# Nanobody variants against a Roadblock/LAMTOR2 domain-containing protein

The target is a Roadblock/LAMTOR2 domain-containing protein from a Deltaproteobacteria bacterium.

Target sequence: MSKLPDRRRRRSHDVFEAIGFQLQACTEDAGLDAMVVADEDGLCLAAAGPADRCGEIAAHLPILGRQPGGFRGVLLADDGGIPADVQRFLIDGSELYVCAIGGDEDLRARQIARSIRGCARILASV

Starting nanobody, numbered sequentially along the chain: QVQLVESGGGLVQAGGSLRLSCAASGSLSGFDFYGWYRQAPGKQRELVAAITRSGILIYADSVKGRFTLSRDNAKNTVYLQMNSLKPEDTAVYYCNVLINGFYWGQGTQVTVSS

The two are predicted to dock like this:
């Protein structure tokens, strides 16, 4: 009972669900297209935006986020480029990556900083 | 196993253009990431432009609108068209592919004089 997989799975699920709600708030408040948090293997841990697109974006965040000072650039898909910022951050020695897509540069930077603080708060409460 | 060979570097005046080529030997089936990095003296290597497996093109802000990545699948080759070159673009440019591991070319020097 003290080491049950269900309790650990449920607690982990609740944490990433809470991070997802934070990302949703950040995205909506700034009019961004999406925000994604991924681990160092590119697994999407939480996202706000279309699920298929966010999972694809997450896979590339460790490469982008390891650039000096993070990544700032454009992702080209259908009818033009969408601006994207990617930053690496550490929680308890683990590398995580956050991406903000759309909006303007100042809005993306502010929501990235806000979401990093939110991740830190949520992960500290467990 | 993949081997990458860059070409097309050189000396050019500011405002000029160069086209870099990266020819791959071996299979690129299942690549995740294929593109160009650069490293200026005394600086860390940085991503310039790349294409993902799904066909998304990625450009760093420092080069967007000036550099264009393209592929010739028949020749297994990726090109970097560099226009409106600036002295800040001076660096060794490396081709890179991520396909079950990172593979790097030898690098080609680009020097932009003012």
């Amino acid at each position: 009972m003290s080491k049950l997989p269900d309790r650990r799975r449920r607690r982990s699920h609740d944490v990433f669900e809470a991070i997802g709600f934070q990302l949703q708030a950040c995205t909506e408040d700034a009019g961004l297209d999406a925000m994604v948090v991924a681990d160092e293997d590119g697994l999407c841990l939480a996202a706000a935006g279309p699920a298929d697109r966010c999972g694809e974006i997450a896979a590339h965040l460790p490469i982008l986020g390891r650039q000096p000072g993070g990544f700032r650039g454009v992702l080209l898909a259908d009818d033009g480029g969408i601006p994207a910022d990617v930053q690496r951050f550490l929680i308890d020695g683990s590398e995580l990556y956050v991406c903000a897509i759309g909006g303007d540069e100042d809005l993306r930077a502010r929501q990235i900083a806000r979401s990093i603080r939110g991740c830190a708060r949520i992960l500290a409460s467990v | 196993q993949v081997q990458l060979v860059e070409s097309g570097g050189g000396l050019v005046q500011a405002g000029g253009s160069l086209r870099l080529s990266c020819a791959a030997s071996g299979s690129l089936s299942g690549f995740d990431f294929y593109g160009w990095y650069r490293q200026a003296p005394g600086k860390q290597r940085e991503l310039v432009a790349a294409i993902t497996r799904s066909g998304i093109l990625i450009y760093a802000d420092s080069v967007k609108g000036r550099f264009t990545l393209s592929r010739d699948n028949a020749k297994n080759t990726v090109y970097l068209q560099m226009n409106s070159l600036k002295p800040e673009d001076t660096a060794v440019y490396y081709c890179n592919v991520l396909i079950n591991g990172f593979y790097w070319g030898q690098g080609t020097q680009v020097t932009v004089s003012s």

All structures and binding effects reported here are computed predictions, not measurements.

(1) The predicted effect of G55L is to weaken binding. The binder's Gly55, in CDR2, only grazes the target's Leu76, and with leucine there the complex cannot be modelled reliably. The loop may depend on backbone angles that glycine adopts more readily than other residues.

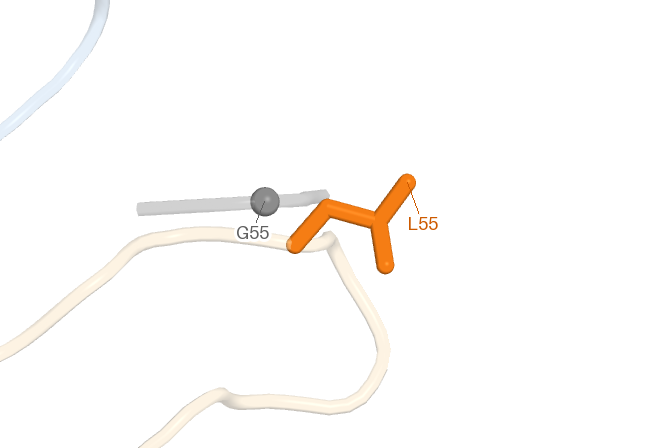
G55L, with no target residue near enough to draw; close-ups show old side chains in gray, new ones in orange and target residues in blue. Only one of the repeated predictions is pictured each time, with dashes for its possible hydrogen bonds; only those that persist from model to model count as bonds in the text.

(2) The binder carrying I56W is predicted to outperform the starting design. In CDR2, Ile56 packs against the target's Leu75. Tryptophan keeps that contact, adds the target's Arg53, Glu56, Ile57 and Ala77, and hydrogen-bonds to Glu56. Its broad ring plausibly helps by spanning the space between a target helix and strand. I56W is carried forward.

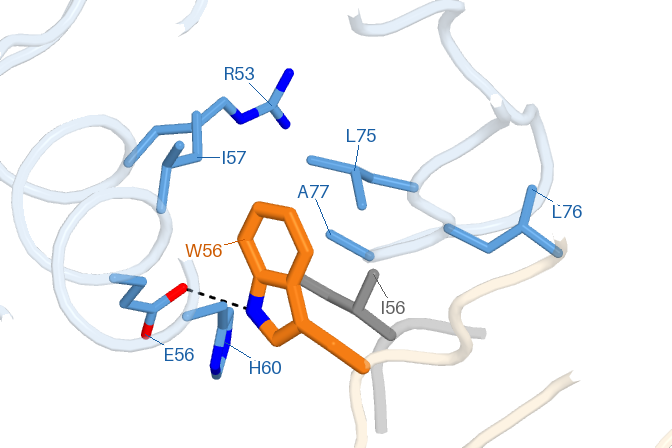
I56W with the target's Arg53, Glu56, Ile57, Leu75 and Ala77.

(3) Where I58V is made, predicted affinity falls sharply. The binder's Ile58, in CDR2, lies against the target's Leu64, Phe71 and Leu75. Valine, one carbon shorter, no longer reaches Leu64, which probably leaves this hydrophobic cluster underfilled.

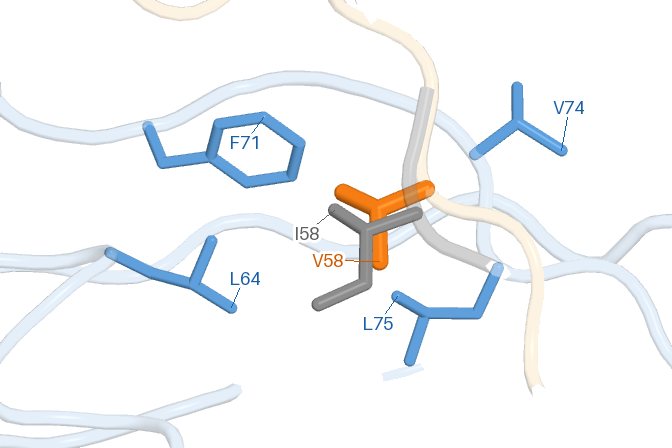
I58V with the target's Leu64, Phe71, Val74 and Leu75.

(4) With F33S+Y59H, the modelled binder appears to bind far less tightly. Its Phe33, in CDR1, covers the target's Ile63, while its Tyr59, in CDR2, forms a backbone hydrogen bond with the target's Val74 and rests on Val74 and Leu76. The variant has no dependable bound structure. Both substitutions reduce nonpolar surface, and either could be responsible.

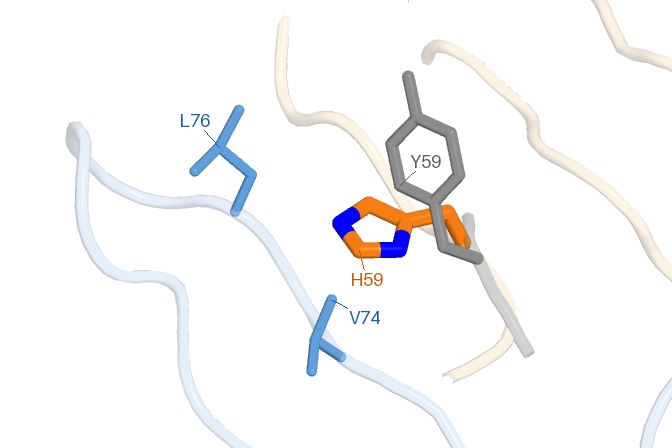
The Y59H substitution with the target's Val74 and Leu76.

(5) The L57Y variant is expected to bind about as well as the best design so far. At this CDR2 position, leucine and tyrosine both lie against the target's Leu76 and pair with its backbone. A main-chain hydrogen bond requires no particular side chain, which may explain the tolerance. Leucine is retained.

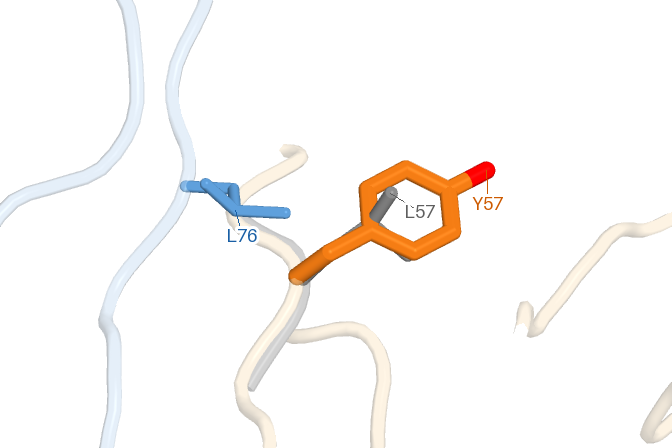
L57Y with the target's Leu76.

(6) The computed effect of G55W is to weaken binding greatly. The binder loses the marginal contact between Gly55 and the target's Leu76, and tryptophan finds no lasting partner. As with leucine, the likely cost is strain or crowding in the loop.

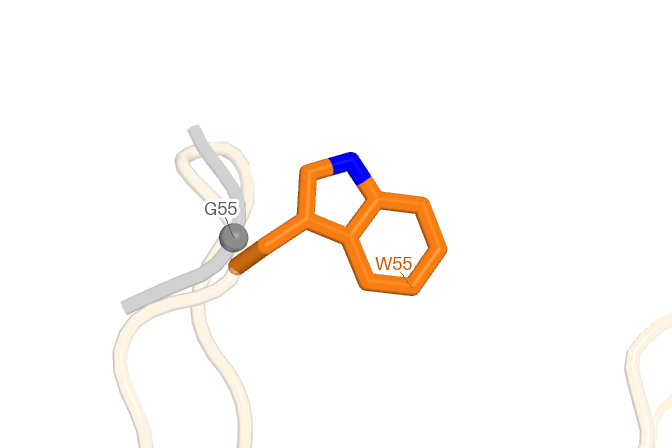
G55W, with no target residue near enough to draw.

(7) The binder carrying F33W is predicted to outperform the best design so far. Phenylalanine at this CDR1 position meets only the target's Ile63, whereas tryptophan meets both Ile63 and Leu64. A closer fit to this nonpolar helix face may account for the gain, though it need not depend on Leu64 itself. F33W is carried forward with I56W.

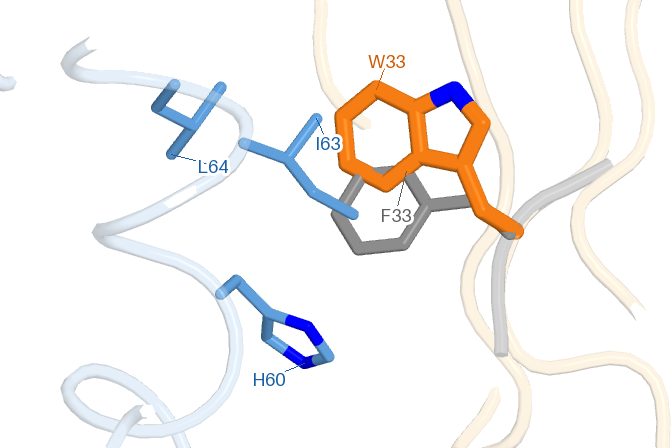
F33W with the target's His60, Ile63 and Leu64.

(8) Where T52H+L57M is made, predicted affinity drops steeply. In the binder's CDR2, Thr52 sits against the target's His60, and Leu57 pairs with the target's Leu76. No reliable complex emerges after the substitutions. Since position 57 accepts tyrosine, crowding by the new histidine is the likelier cause, but neither change is tested alone.

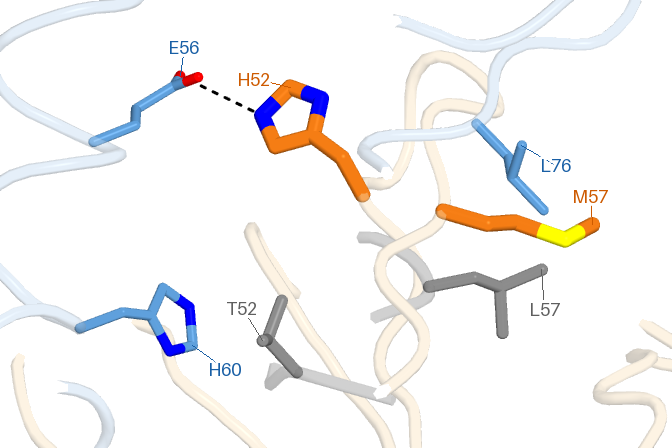
T52H+L57M with the target's Glu56, His60 and Leu76.

(9) With T52V, the modelled binder appears to bind just as tightly. Valine has nearly the shape of threonine and keeps the contact with the target's His60, suggesting that the hydroxyl is dispensable. The best design so far keeps Thr52.

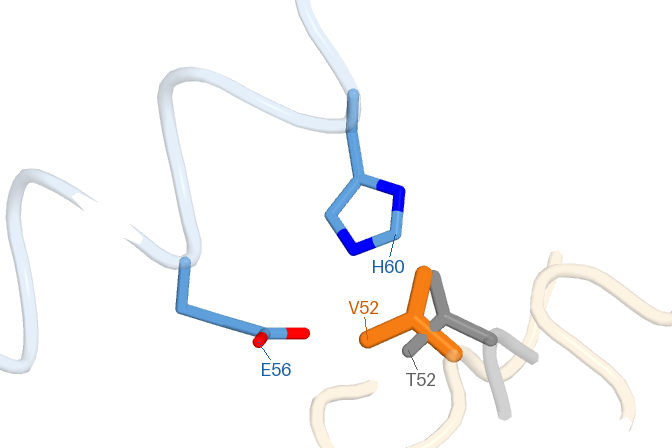
T52V with the target's Glu56 and His60.

(10) The W56H variant is expected to bind much worse. The binder's Trp56 hydrogen-bonds to the target's Glu56 and contacts its Ile57, Leu75 and Ala77, but histidine yields no convincing binding mode. Histidine can also donate a hydrogen bond, so the loss more likely reflects its smaller, more polar ring.

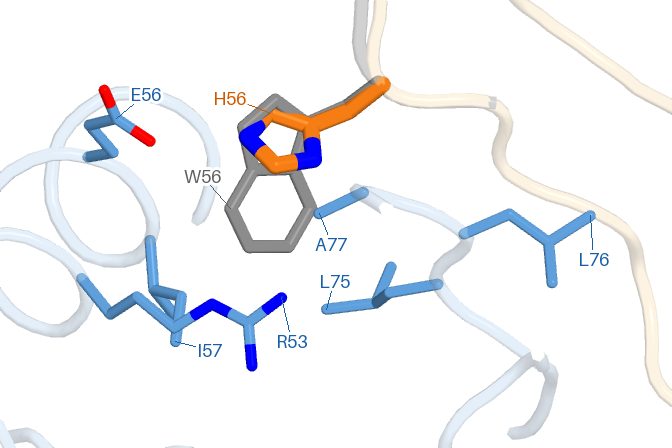
W56H, laid onto the earlier design's pose, with the target's Arg53, Glu56, Ile57, Leu75 and Ala77.

(11) S29A is predicted to leave binding essentially as it is. Neither serine nor alanine at this CDR1 position makes sustained contact with the target. Elsewhere, the binder's Trp56 gains packing against the target's Glu56, without evident benefit. The substitution is not kept.

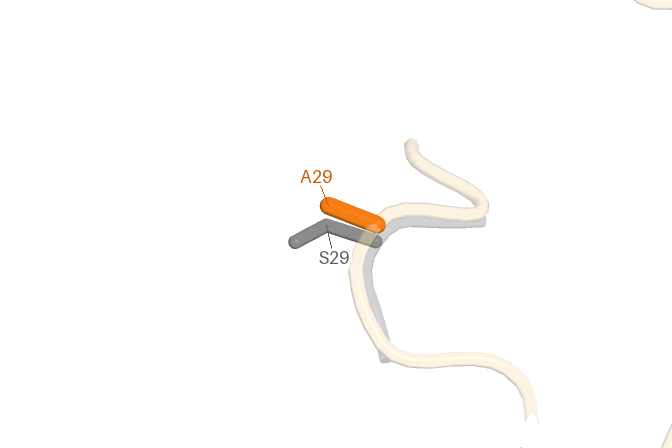
S29A, with no target residue near enough to draw.

(12) The binder carrying S54A+I58P is predicted to fall far short of the best design so far. Its Ser54, in CDR2, has no stable target contact at this stage, while its Ile58 lies on the target's Phe71 and Leu75. The variant cannot be placed on the target with confidence. Proline could both shrink the hydrophobic contact and distort the strand pairing on either side, although a contribution from S54A cannot be excluded.

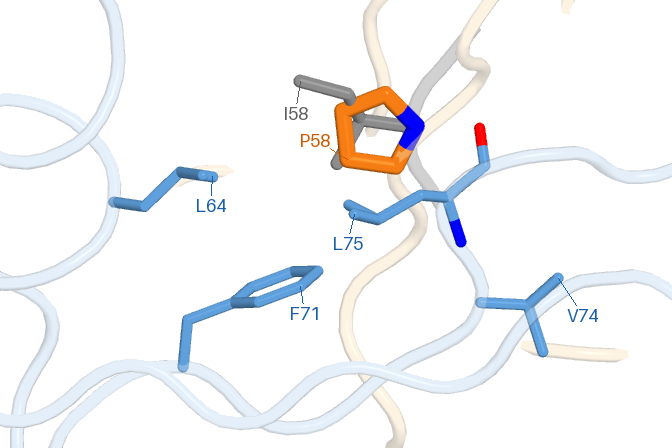
The I58P substitution with the target's Leu64, Phe71, Val74 and Leu75.

(13) Where L57R is made, computed affinity is preserved. Like leucine and tyrosine, arginine keeps both the backbone hydrogen bond and the packing with the target's Leu76. Tolerance of even a charged residue suggests that this position contributes mainly through its backbone. Leucine again stays.

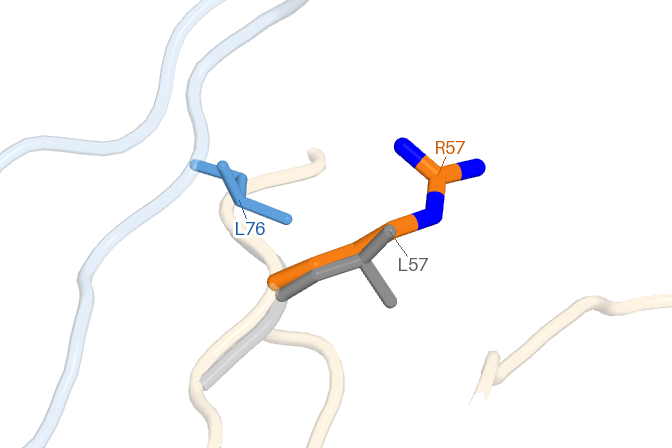
L57R with the target's Leu76.

(14) With W33M, the modelled binder appears to bind about as tightly as before. Methionine keeps the contact with the target's Ile63 but not Leu64. The binder's Leu98 and Trp56 gain packing on the target's Ile63 and Glu56, respectively, while its framework residue Leu47 loses the target's Phe71. These shifts may offset one another, and an aromatic ring does not seem essential at position 33. Tryptophan is retained.

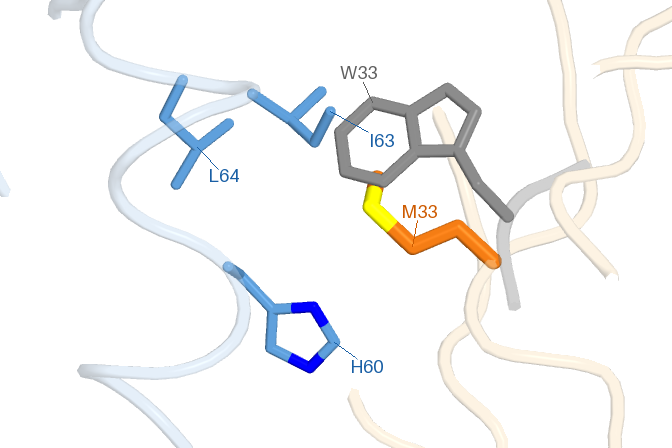
W33M with the target's His60, Ile63 and Leu64.

(15) The L98S variant is expected to bind far worse. The binder's Leu98, in CDR3, just brushes the target's Ile63, and serine makes no persistent contact. So small a change in contact does not explain the effect. Leucine may instead support neighbouring binder side chains that cover Ile63.

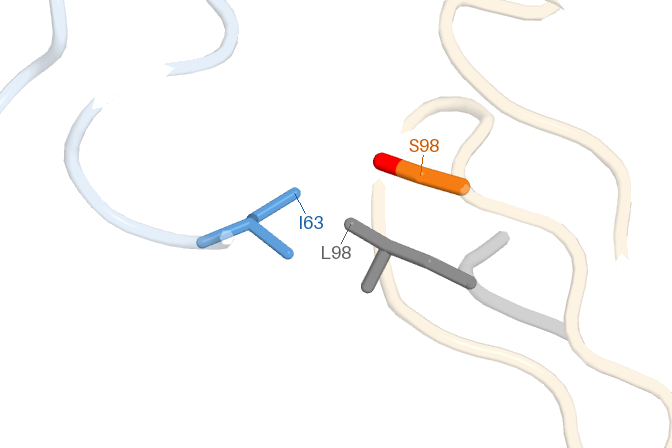
L98S with the target's Ile63.

(16) The predicted effect of T52D+G55I is to weaken binding severely. The binder's Thr52 contacts the target's His60 and its Gly55 skims the target's Leu76, whereas the variant gives no trustworthy complex. Aspartate introduces charge at a packing site, and isoleucine may constrain the loop. The earlier Gly55 variants suggest that G55I could suffice, so the effect of aspartate remains unknown.

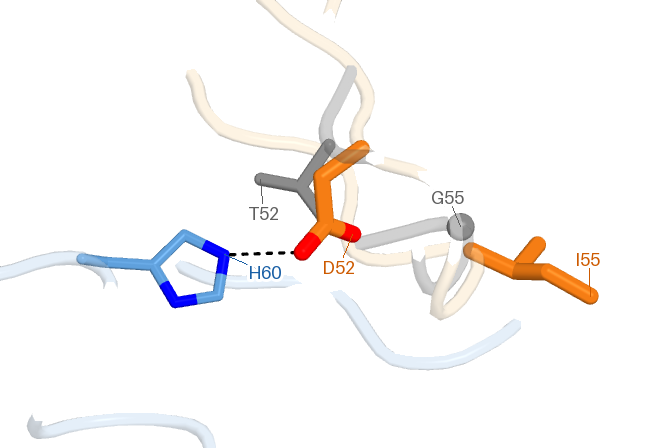
T52D+G55I with the target's His60.

(17) The binder carrying Y34L+T52V is predicted to outperform the best design so far. Neither tyrosine nor leucine at CDR1 position 34 steadily contacts the target, and Val52 meets the target's His60 as threonine does. The binder's Trp56 even loses its hydrogen bond to the target's Glu56, so the contacts do not explain the gain. Because T52V alone is neutral, Y34L is implicated, by itself or together with valine, perhaps through packing within the nanobody. Both substitutions are carried forward.

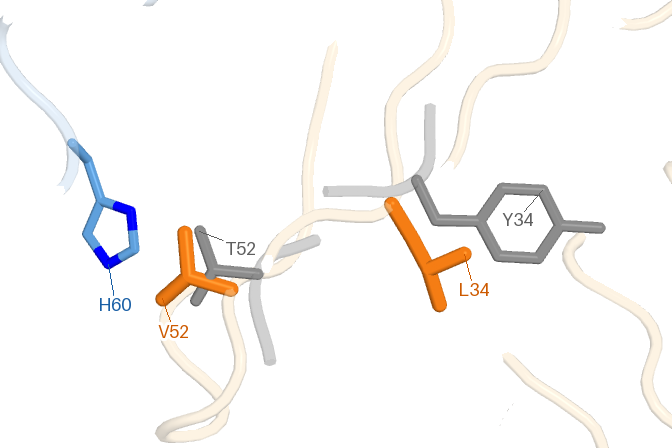
Y34L+T52V with the target's His60.

(18) Where S54P is made, predicted affinity falls sharply. The binder's Ser54 only lightly touches the target's Glu56, yet with proline no credible bound structure is obtained. Proline restricts the backbone and removes an amide hydrogen, which may disturb the CDR2 turn that positions the binder's Trp56.

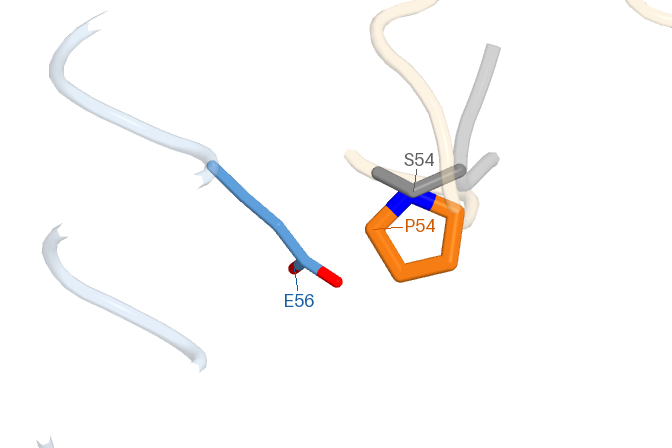
S54P with the target's Glu56.

The best design overall is variant 17, which carries F33W+Y34L+T52V+I56W. It is predicted to bind far better than the starting nanobody, and its interface is modelled with confidence.

Final sequence: QVQLVESGGGLVQAGGSLRLSCAASGSLSGFDWLGWYRQAPGKQRELVAAIVRSGWLIYADSVKGRFTLSRDNAKNTVYLQMNSLKPEDTAVYYCNVLINGFYWGQGTQVTVSS

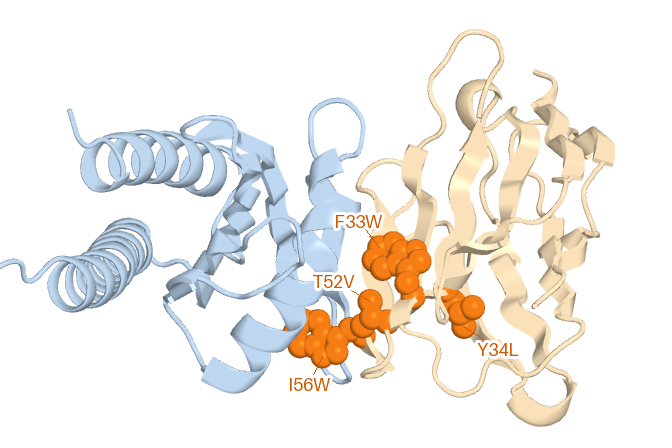
The whole final complex, with the target in pale blue, the binder in pale orange and the side chains that differ from the start as orange spheres.

The predictions favor a binder that pairs with the target's strand and covers the adjacent nonpolar helix face. The binder's Leu57, Tyr59 and Asp61 form backbone hydrogen bonds with the target's Leu76, Val74 and Arg72, respectively. The framework extends the interface: the binder's Gln44 meets the target's Pro68, its Leu47 meets Gln67 and Phe71, and its Lys64 meets Val74.

Among the binder's side chains, the predictions favor tryptophan at 56, against the target's Arg53 and Leu75, and isoleucine at 58, against Leu64, Phe71 and Leu75. Position 33 suits tryptophan or methionine, covering the target's Ile63 alongside the binder's Phe102. Position 52 suits a small branched residue, threonine or valine, against the target's His60. Leucine is preferred at 98 and, in combination with Val52, at 34, while position 57 accepts leucine, tyrosine or arginine. The changes to avoid, on these predictions, are bulky replacements for Gly55, proline at 54, and smaller or more polar residues at 56, 58 and 98.